Nanobody variants against an excisionase family DNA binding protein

The target is an excisionase family DNA binding protein from Rhodobacterales.

Target sequence: MPSQINKTSNKPRTLLTVRQVAELDNCSEKTVRRAIAAGLLEALRVGPGGRLLRIDPAAHAAYRQAQNW

Starting nanobody, numbered sequentially along the chain: QVQLQESGGGLVQPGGSLRLSCAASGFTFSSYPMSWVRQAPEKGLEWVSTISDDTGIGYYKDSVKGRFTVSRDNAKNTLYLQMNSLKPEDAAQYYCARLGPYYSSGNYGLIDLRGQGTQVTVSS

Co-folded model of the target and the binder:
Amino acid sequence: MPSQINKTSNKPRTLLTVRQVAELDNCSEKTVRRAIAAGLLEALRVGPGGRLLRIDPAAHAAYRQAQNW
Amino acid sequence: QVQLQESGGGLVQPGGSLRLSCAASGFTFSSYPMSWVRQAPEKGLEWVSTISDDTGIGYYKDSVKGRFTVSRDNAKNTLYLQMNSLKPEDAAQYYCARLGPYYSSGNYGLIDLRGQGTQVTVSS
């Protein structure tokens, strides 16, 4: 359903969940949350009270690049 | 043809500033996340900054946060790096790099195109 919001314009904005990052990196969600808490992976706080975490794909790419350099 | 051309490097004193530019041609610039990477003599490539294709939000290596600002102008197909408060350890060849976007499963987050670089020299 997300693609219907912007079907006549630029590509839709995509944010990753903690679970999606864990799947991409083949690690646990706990590992991802530790990286966020340590400031290694930038995340956005969204939703009521700011407790939901979302990750910009570019932030995830930057995180991967920092680990490999 | 598909190209990235860096410019704006030079010699500055510690504490000085430079603005690097990277002109993109031959591809849809706005569809790609972009990075700045650098290489000092006898060292490997070092990641400096990445900017989102979607939001334009920049991400930075810790040692450059607060001093460097990455930006892009999609209408001009140009990537920028404003470097303030330069230090001797920032001296390097700086490269503009195109990354595989999230939608590309083959090269997501990897450099798939790089320019020839522009030299930044910092000396007292």

All structures and binding outcomes here are computed predictions, not measurements.

Round 1. D53Q, in the binder's CDR2, is predicted to be harmless but no help. The aspartate forms a salt bridge with target K11, whereas the neutral glutamine only grazes target R13. The binder shifts, gaining some contacts and losing others, and these changes may cancel. The starting design is kept.

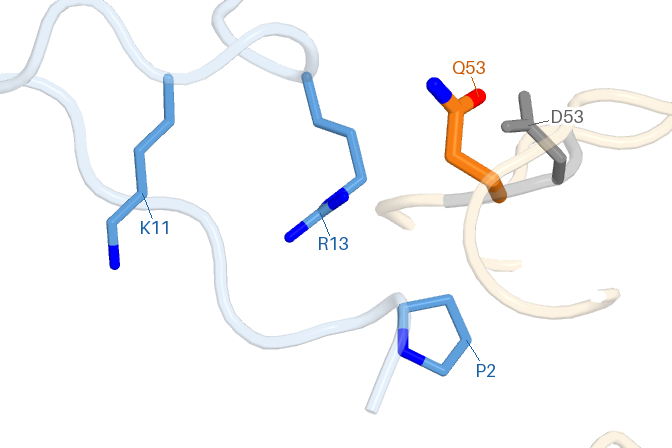
D53Q near target K11 and R13, with the old side chain gray, the new one orange and target residues blue. Here and below, any dashes link polar atoms that lie close in one sampled model; the text goes by what most predictions agree on, which may be fewer bonds.

Round 2. With Y108N, in CDR3, the modelled interaction gets stronger. The tyrosine lies against target H60 and R64 and hydrogen-bonds to H60 and the P57 backbone. The smaller asparagine rests on target L24 and makes a backbone hydrogen bond to R64. Meanwhile binder Y102 takes over the bonds to H60 and P57, which suggests that removing one ring makes room for a better placed one. Y108N is carried forward.

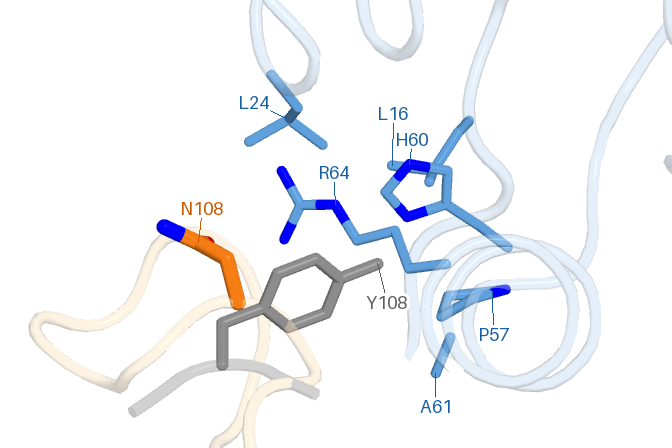
Y108N with target L24, P57, H60 and R64.

Round 3. S31D, in CDR1, leaves predicted binding about the same. The serine has no stable partner, and the aspartate only brushes target K11. Binder D53 gains a salt bridge to that lysine without evident benefit, perhaps because water competes for the charges. The mutation is not kept in this round.

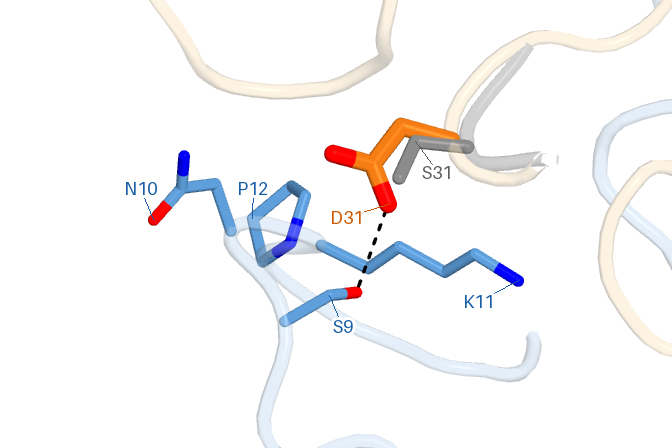
S31D beside target S9, N10, K11 and P12.

Round 4. S31D/T50I/I57K, spanning CDR1 and CDR2, is predicted to be advantageous. Binder D31 now lies against target K11. Where T50 touches target A58, the more hydrophobic I50 covers A58, A61 and A62, a nonpolar patch on a helix. K57 forms a salt bridge with target E42, replacing an isoleucine with no lasting contact. The binder moves, its Y59 switching hydrogen-bond partner from target D56 to E42 and its D53 and D54 approaching the like-charged D56. Since S31D alone changes little, the CDR2 pair plausibly matters more, although their shares cannot be separated. All three mutations are carried forward.

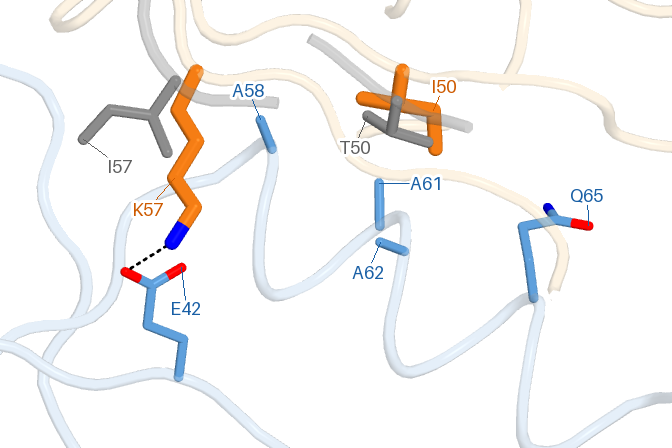
T50I and I57K with target E42, A58, A61 and A62.

Round 5. The T28Q/Y102L/Y103W variant is predicted to bind worse than the best design so far. Position 28, in CDR1, has no steady contact in either form. In CDR3, leucine keeps Y102's contacts with target L16 and P57 but loses L24 and H60, having no hydroxyl to bond with the histidine. W103 gives up the tyrosine's contacts with target L16, Q20 and L24. Binder N108 picks up the H60 bond as the pose changes, but apparently cannot make up for the lost packing. The set is dropped.

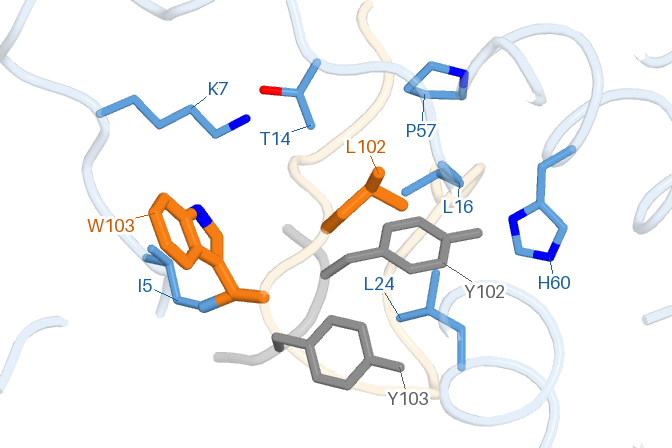
Y102L and Y103W with target L16, L24, P57 and H60.

Round 6. I51F/Y103S/L110E, across CDR2 and CDR3, is predicted to be harmful. Y103 lies against target L16, Q20 and L24, while the short serine scarcely reaches L24. F51 loses a faint contact with target A58, and position 110 has no regular partner before or after. The binder shifts, and its N108 also leaves L24. Poorer coverage of the target's leucines is a likely cause, though no mutation is isolated. None is kept.

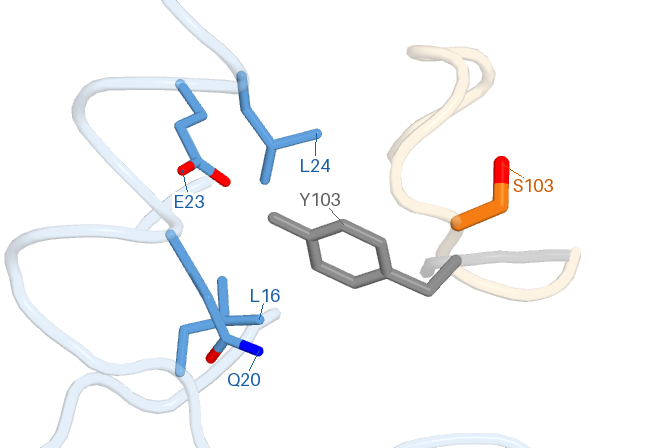
Y103S with target L16, Q20, E23 and L24.

Round 7. D54E, in CDR2, is predicted to be tolerated, with no gain. The aspartate forms a salt bridge with target R13 but also sits near the negative target D56. The longer glutamate leaves both and rests on target T14, so losing an attraction may be balanced by losing a repulsion. D54 stays.

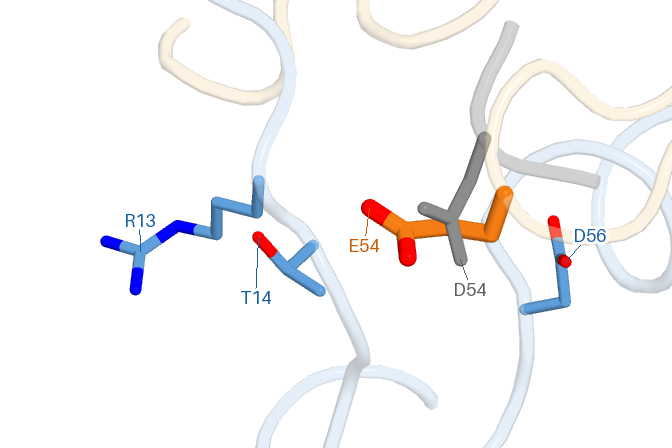
D54E with target R13, T14 and D56.

Round 8. D31S/S52L/T55S, in CDR1 and CDR2, is predicted to be severely damaging. Beforehand, binder D31 touches target K11, S52 hydrogen-bonds to target D56, and T55 grazes that same aspartate. The variant yields no reliable complex, so its contacts cannot be read. S52L is a reasonable suspect, since leucine adds bulk and removes the hydroxyl, but the other mutations may contribute. All three are discarded.

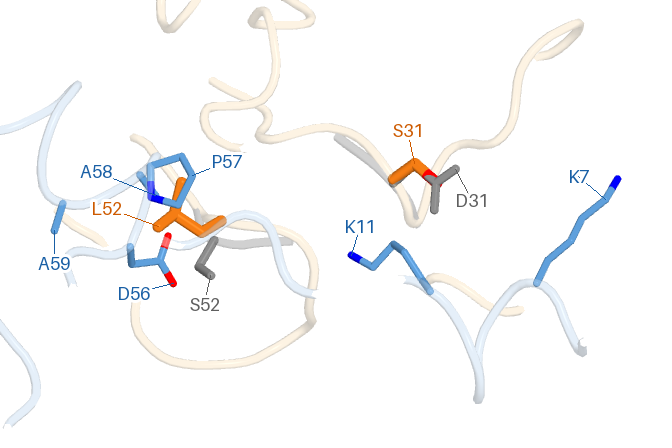
S52L and D31S, laid onto the earlier design's pose, near target K11, D56 and A58.

Round 9. With S52D, in CDR2, the modelled interaction gets much weaker. The serine hydrogen-bonds to target D56, and the aspartate variant cannot be placed with confidence. The likely reason is that a small hydrogen-bond donor becomes a larger, negative group facing another carboxylate. S52 is retained.

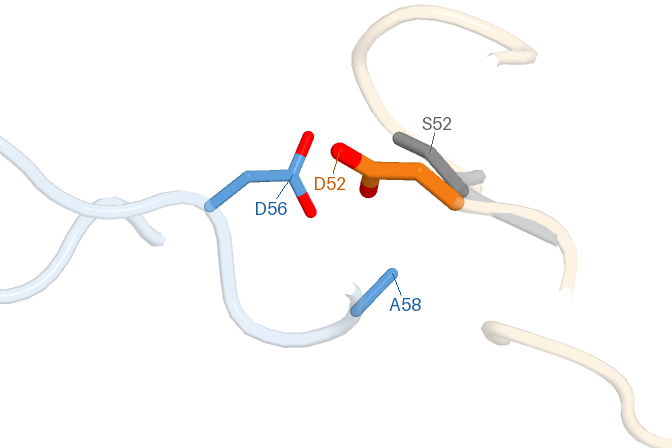
S52D, superimposed on the earlier design's pose, with target D56 and A58.

Round 10. The CDR2 variant Y59R is predicted to bind far worse. The tyrosine hydrogen-bonds to target E42 and spreads over A58, A59 and A62, whereas arginine gives no trustworthy arrangement. A positive charge might seem to suit E42, but a flexible, charged chain is probably a poor substitute for a flat ring over the alanines. Y59 stays.

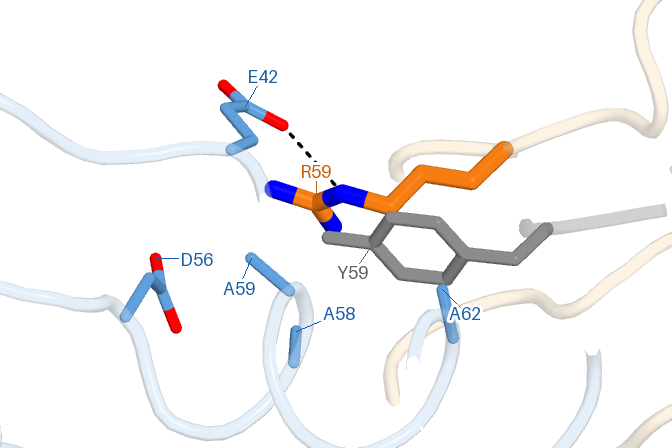
Y59R with target E42, D56, A58, A59 and A62.

Round 11. Y59H, at the same position, is predicted to be harmful, though less so than arginine. Histidine preserves the contacts with target A58, A59 and A62 but loses both the packing and the hydrogen bond at E42. A ring thus appears sufficient to cover the alanines, while reaching the glutamate seems to need tyrosine's length and hydroxyl. The tyrosine is again kept.

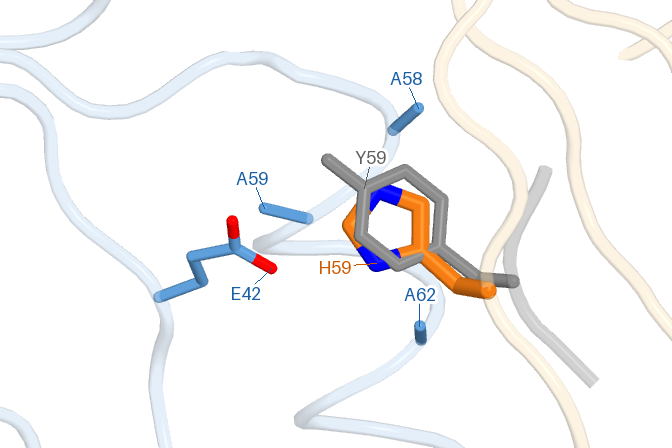
Y59H with target E42, A58, A59 and A62.

Round 12. K57E, in CDR2, makes the modelled interaction much weaker. The lysine pairs with target E42, and reversing its charge leaves no dependable pose. An uncharged isoleucine here still allows a modelled complex in earlier designs, so repulsion from E42 probably adds to the cost of the missing salt bridge. K57 remains.

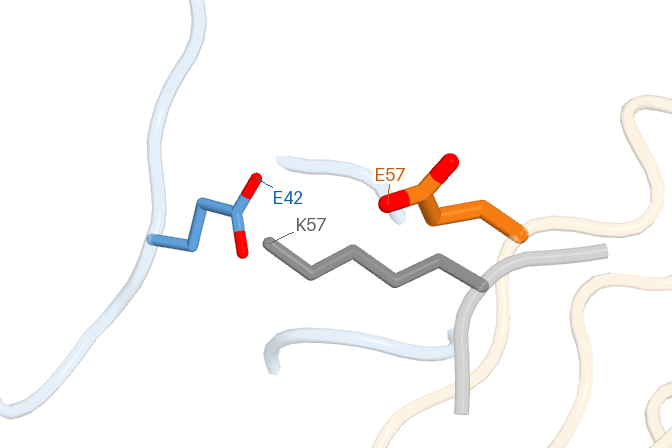
K57E with target E42.

Round 13. P33H/Y59F/Y103A, with a mutation in each CDR, is predicted to be very damaging. In the best design so far, P33 lightly touches target P57 and A58, Y59 bonds to target E42, and Y103 covers target L16, Q20 and L24. The variant has no convincing placement. Crowding by histidine, the missing hydroxyl in phenylalanine and the missing ring in alanine could each contribute. The set is rejected.

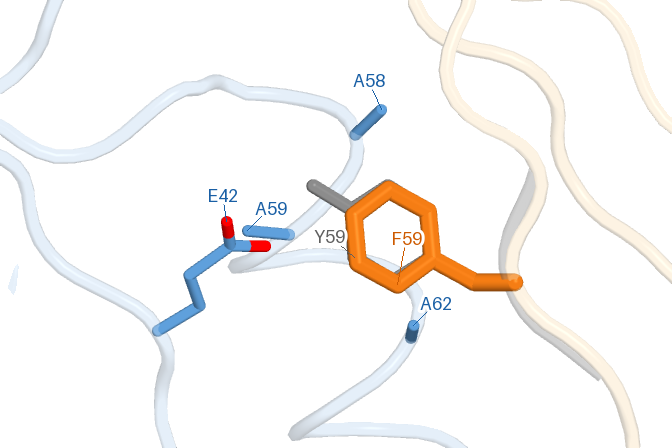
Y59F, laid onto the earlier design's pose, with target E42, A58, A59 and A62.

Round 14. P33I, in CDR1, is predicted to be helpful. Proline only skims target P57 and A58, whereas isoleucine settles against both. The branched hydrophobic side chain appears to fill spare room beside the patch already covered by binder I50. Because it is the only mutation, the gain can be assigned to it. P33I is carried forward.

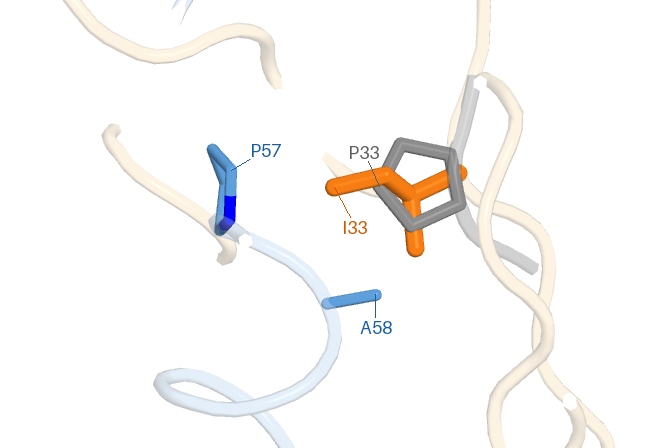
P33I with target P57 and A58.

Round 15. With Y102L, in CDR3, the design is predicted to bind worse. The tyrosine contacts target L16, L24, P57 and H60 and hydrogen-bonds to the histidine, but leucine retains only P57. The binder also shifts, and its Y103 loses target Q20. This isolates one mutation from round 5 and suggests that hydrophobicity alone cannot replace tyrosine's reach and polar tip. Y102 stays.

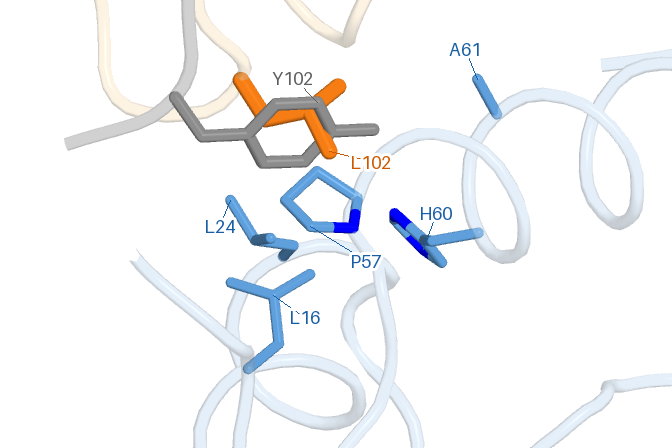
Y102L with target L16, L24, P57 and H60.

Round 16. D31L, in CDR1, is predicted to be harmless, with no advantage. Leucine lies against target K11 just as aspartate does. Together with round 3, this suggests that charge matters little here, even next to a lysine. The best design so far keeps D31.

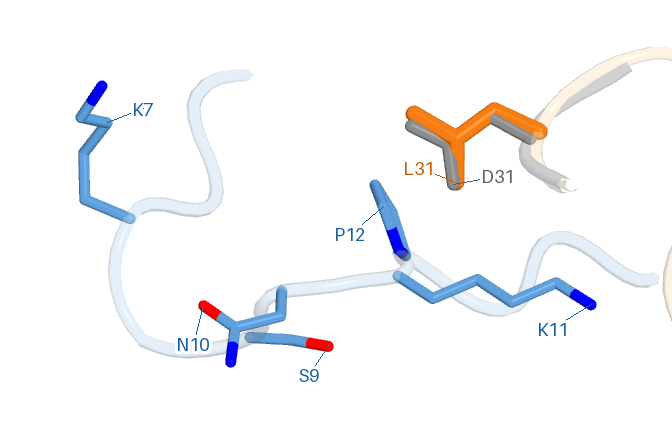
D31L near target K7, S9, N10, K11 and P12.

Round 17. I50L/S52F/Y103Q, in CDR2 and CDR3, is predicted to be highly damaging. The original residues engage the target's alanine patch, its D56, and its L16 and Q20, respectively. No credible complex emerges for the variant. A bulky replacement for S52 would fit the pattern of rounds 8 and 9, but the other mutations cannot be cleared. None is adopted.

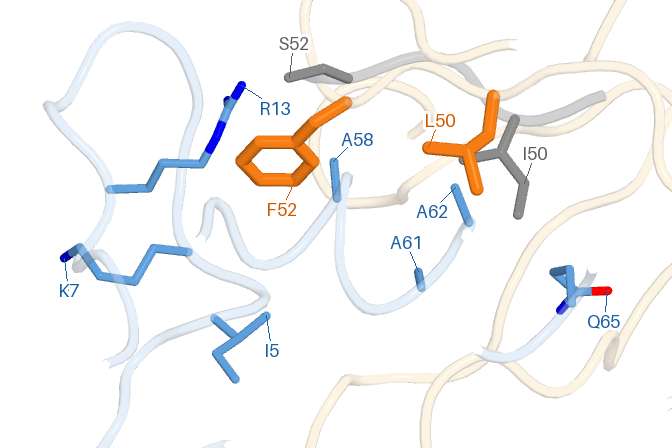
I50L and S52F with target R13, A58, A61, A62 and Q65.

Round 18. With I33V/D53I/D54Y, in CDR1 and CDR2, the modelled interaction gets weaker. The shorter valine keeps target A58 but loses P57. Replacing the aspartates removes the like charges near target D56, along with D54's salt bridge to target R13. Instead, I53 rests on R13, while Y54 touches target L15 and hydrogen-bonds to the T14 backbone. With both gains and losses, the contacts do not clearly explain the result. The set is dropped.

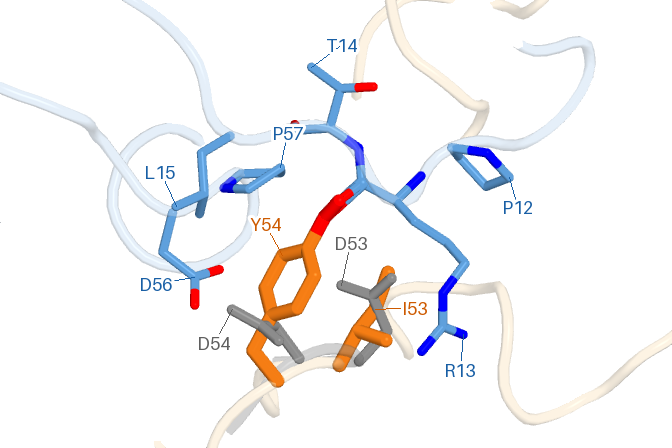
D54Y and D53I, with the old binder laid onto the new pose, near target R13, T14, L15 and D56.

The best design overall is that of round 14, which carries S31D/P33I/T50I/I57K/Y108N. It is predicted to bind far better than the start, and its interface is modelled with confidence.

Final sequence: QVQLQESGGGLVQPGGSLRLSCAASGFTFSDYIMSWVRQAPEKGLEWVSIISDDTGKGYYKDSVKGRFTVSRDNAKNTLYLQMNSLKPEDAAQYYCARLGPYYSSGNNGLIDLRGQGTQVTVSS

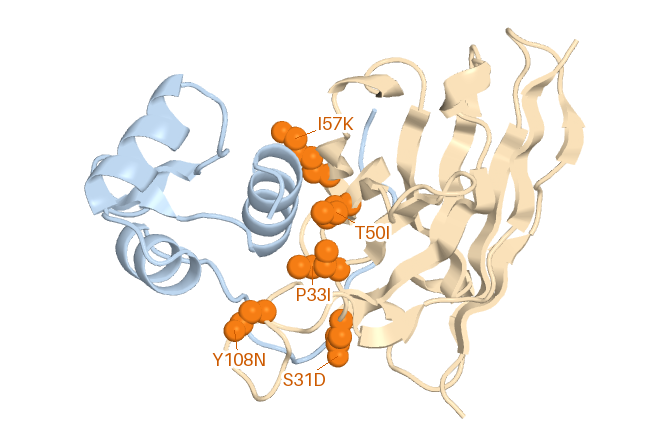
The whole final complex, with the target pale blue, the binder pale orange and side chains that differ from the start as orange spheres.

The predictions favor a binder that covers the target's nonpolar helical surface from P57 to A62 and matches the acidic residues beside it. Isoleucines at binder positions 33 and 50 suit that surface, with framework W47 lying against target A62 and Q65. Tyrosine is preferred at binder position 59, where it spans the alanines and reaches target E42, and lysine at 57 supplies that glutamate's opposite charge. Position 52 appears to need a small hydrogen-bond donor, serine, for target D56. In CDR3, the models favor tyrosine at 102 for target L16, L24, P57 and H60, with the smaller asparagine rather than another tyrosine at 108. Binder Y103, against target L16 and Q20, also looks worth keeping, although it is only varied in combination.

Binder position 31 accepts varied chemistry, and 53 and 54 tolerate conservative changes even at the cost of a salt bridge. The predictions argue against negative charge at binder positions 52 and 57, against replacing the tyrosines at 59 and 102, and, less directly, against bulk at 52.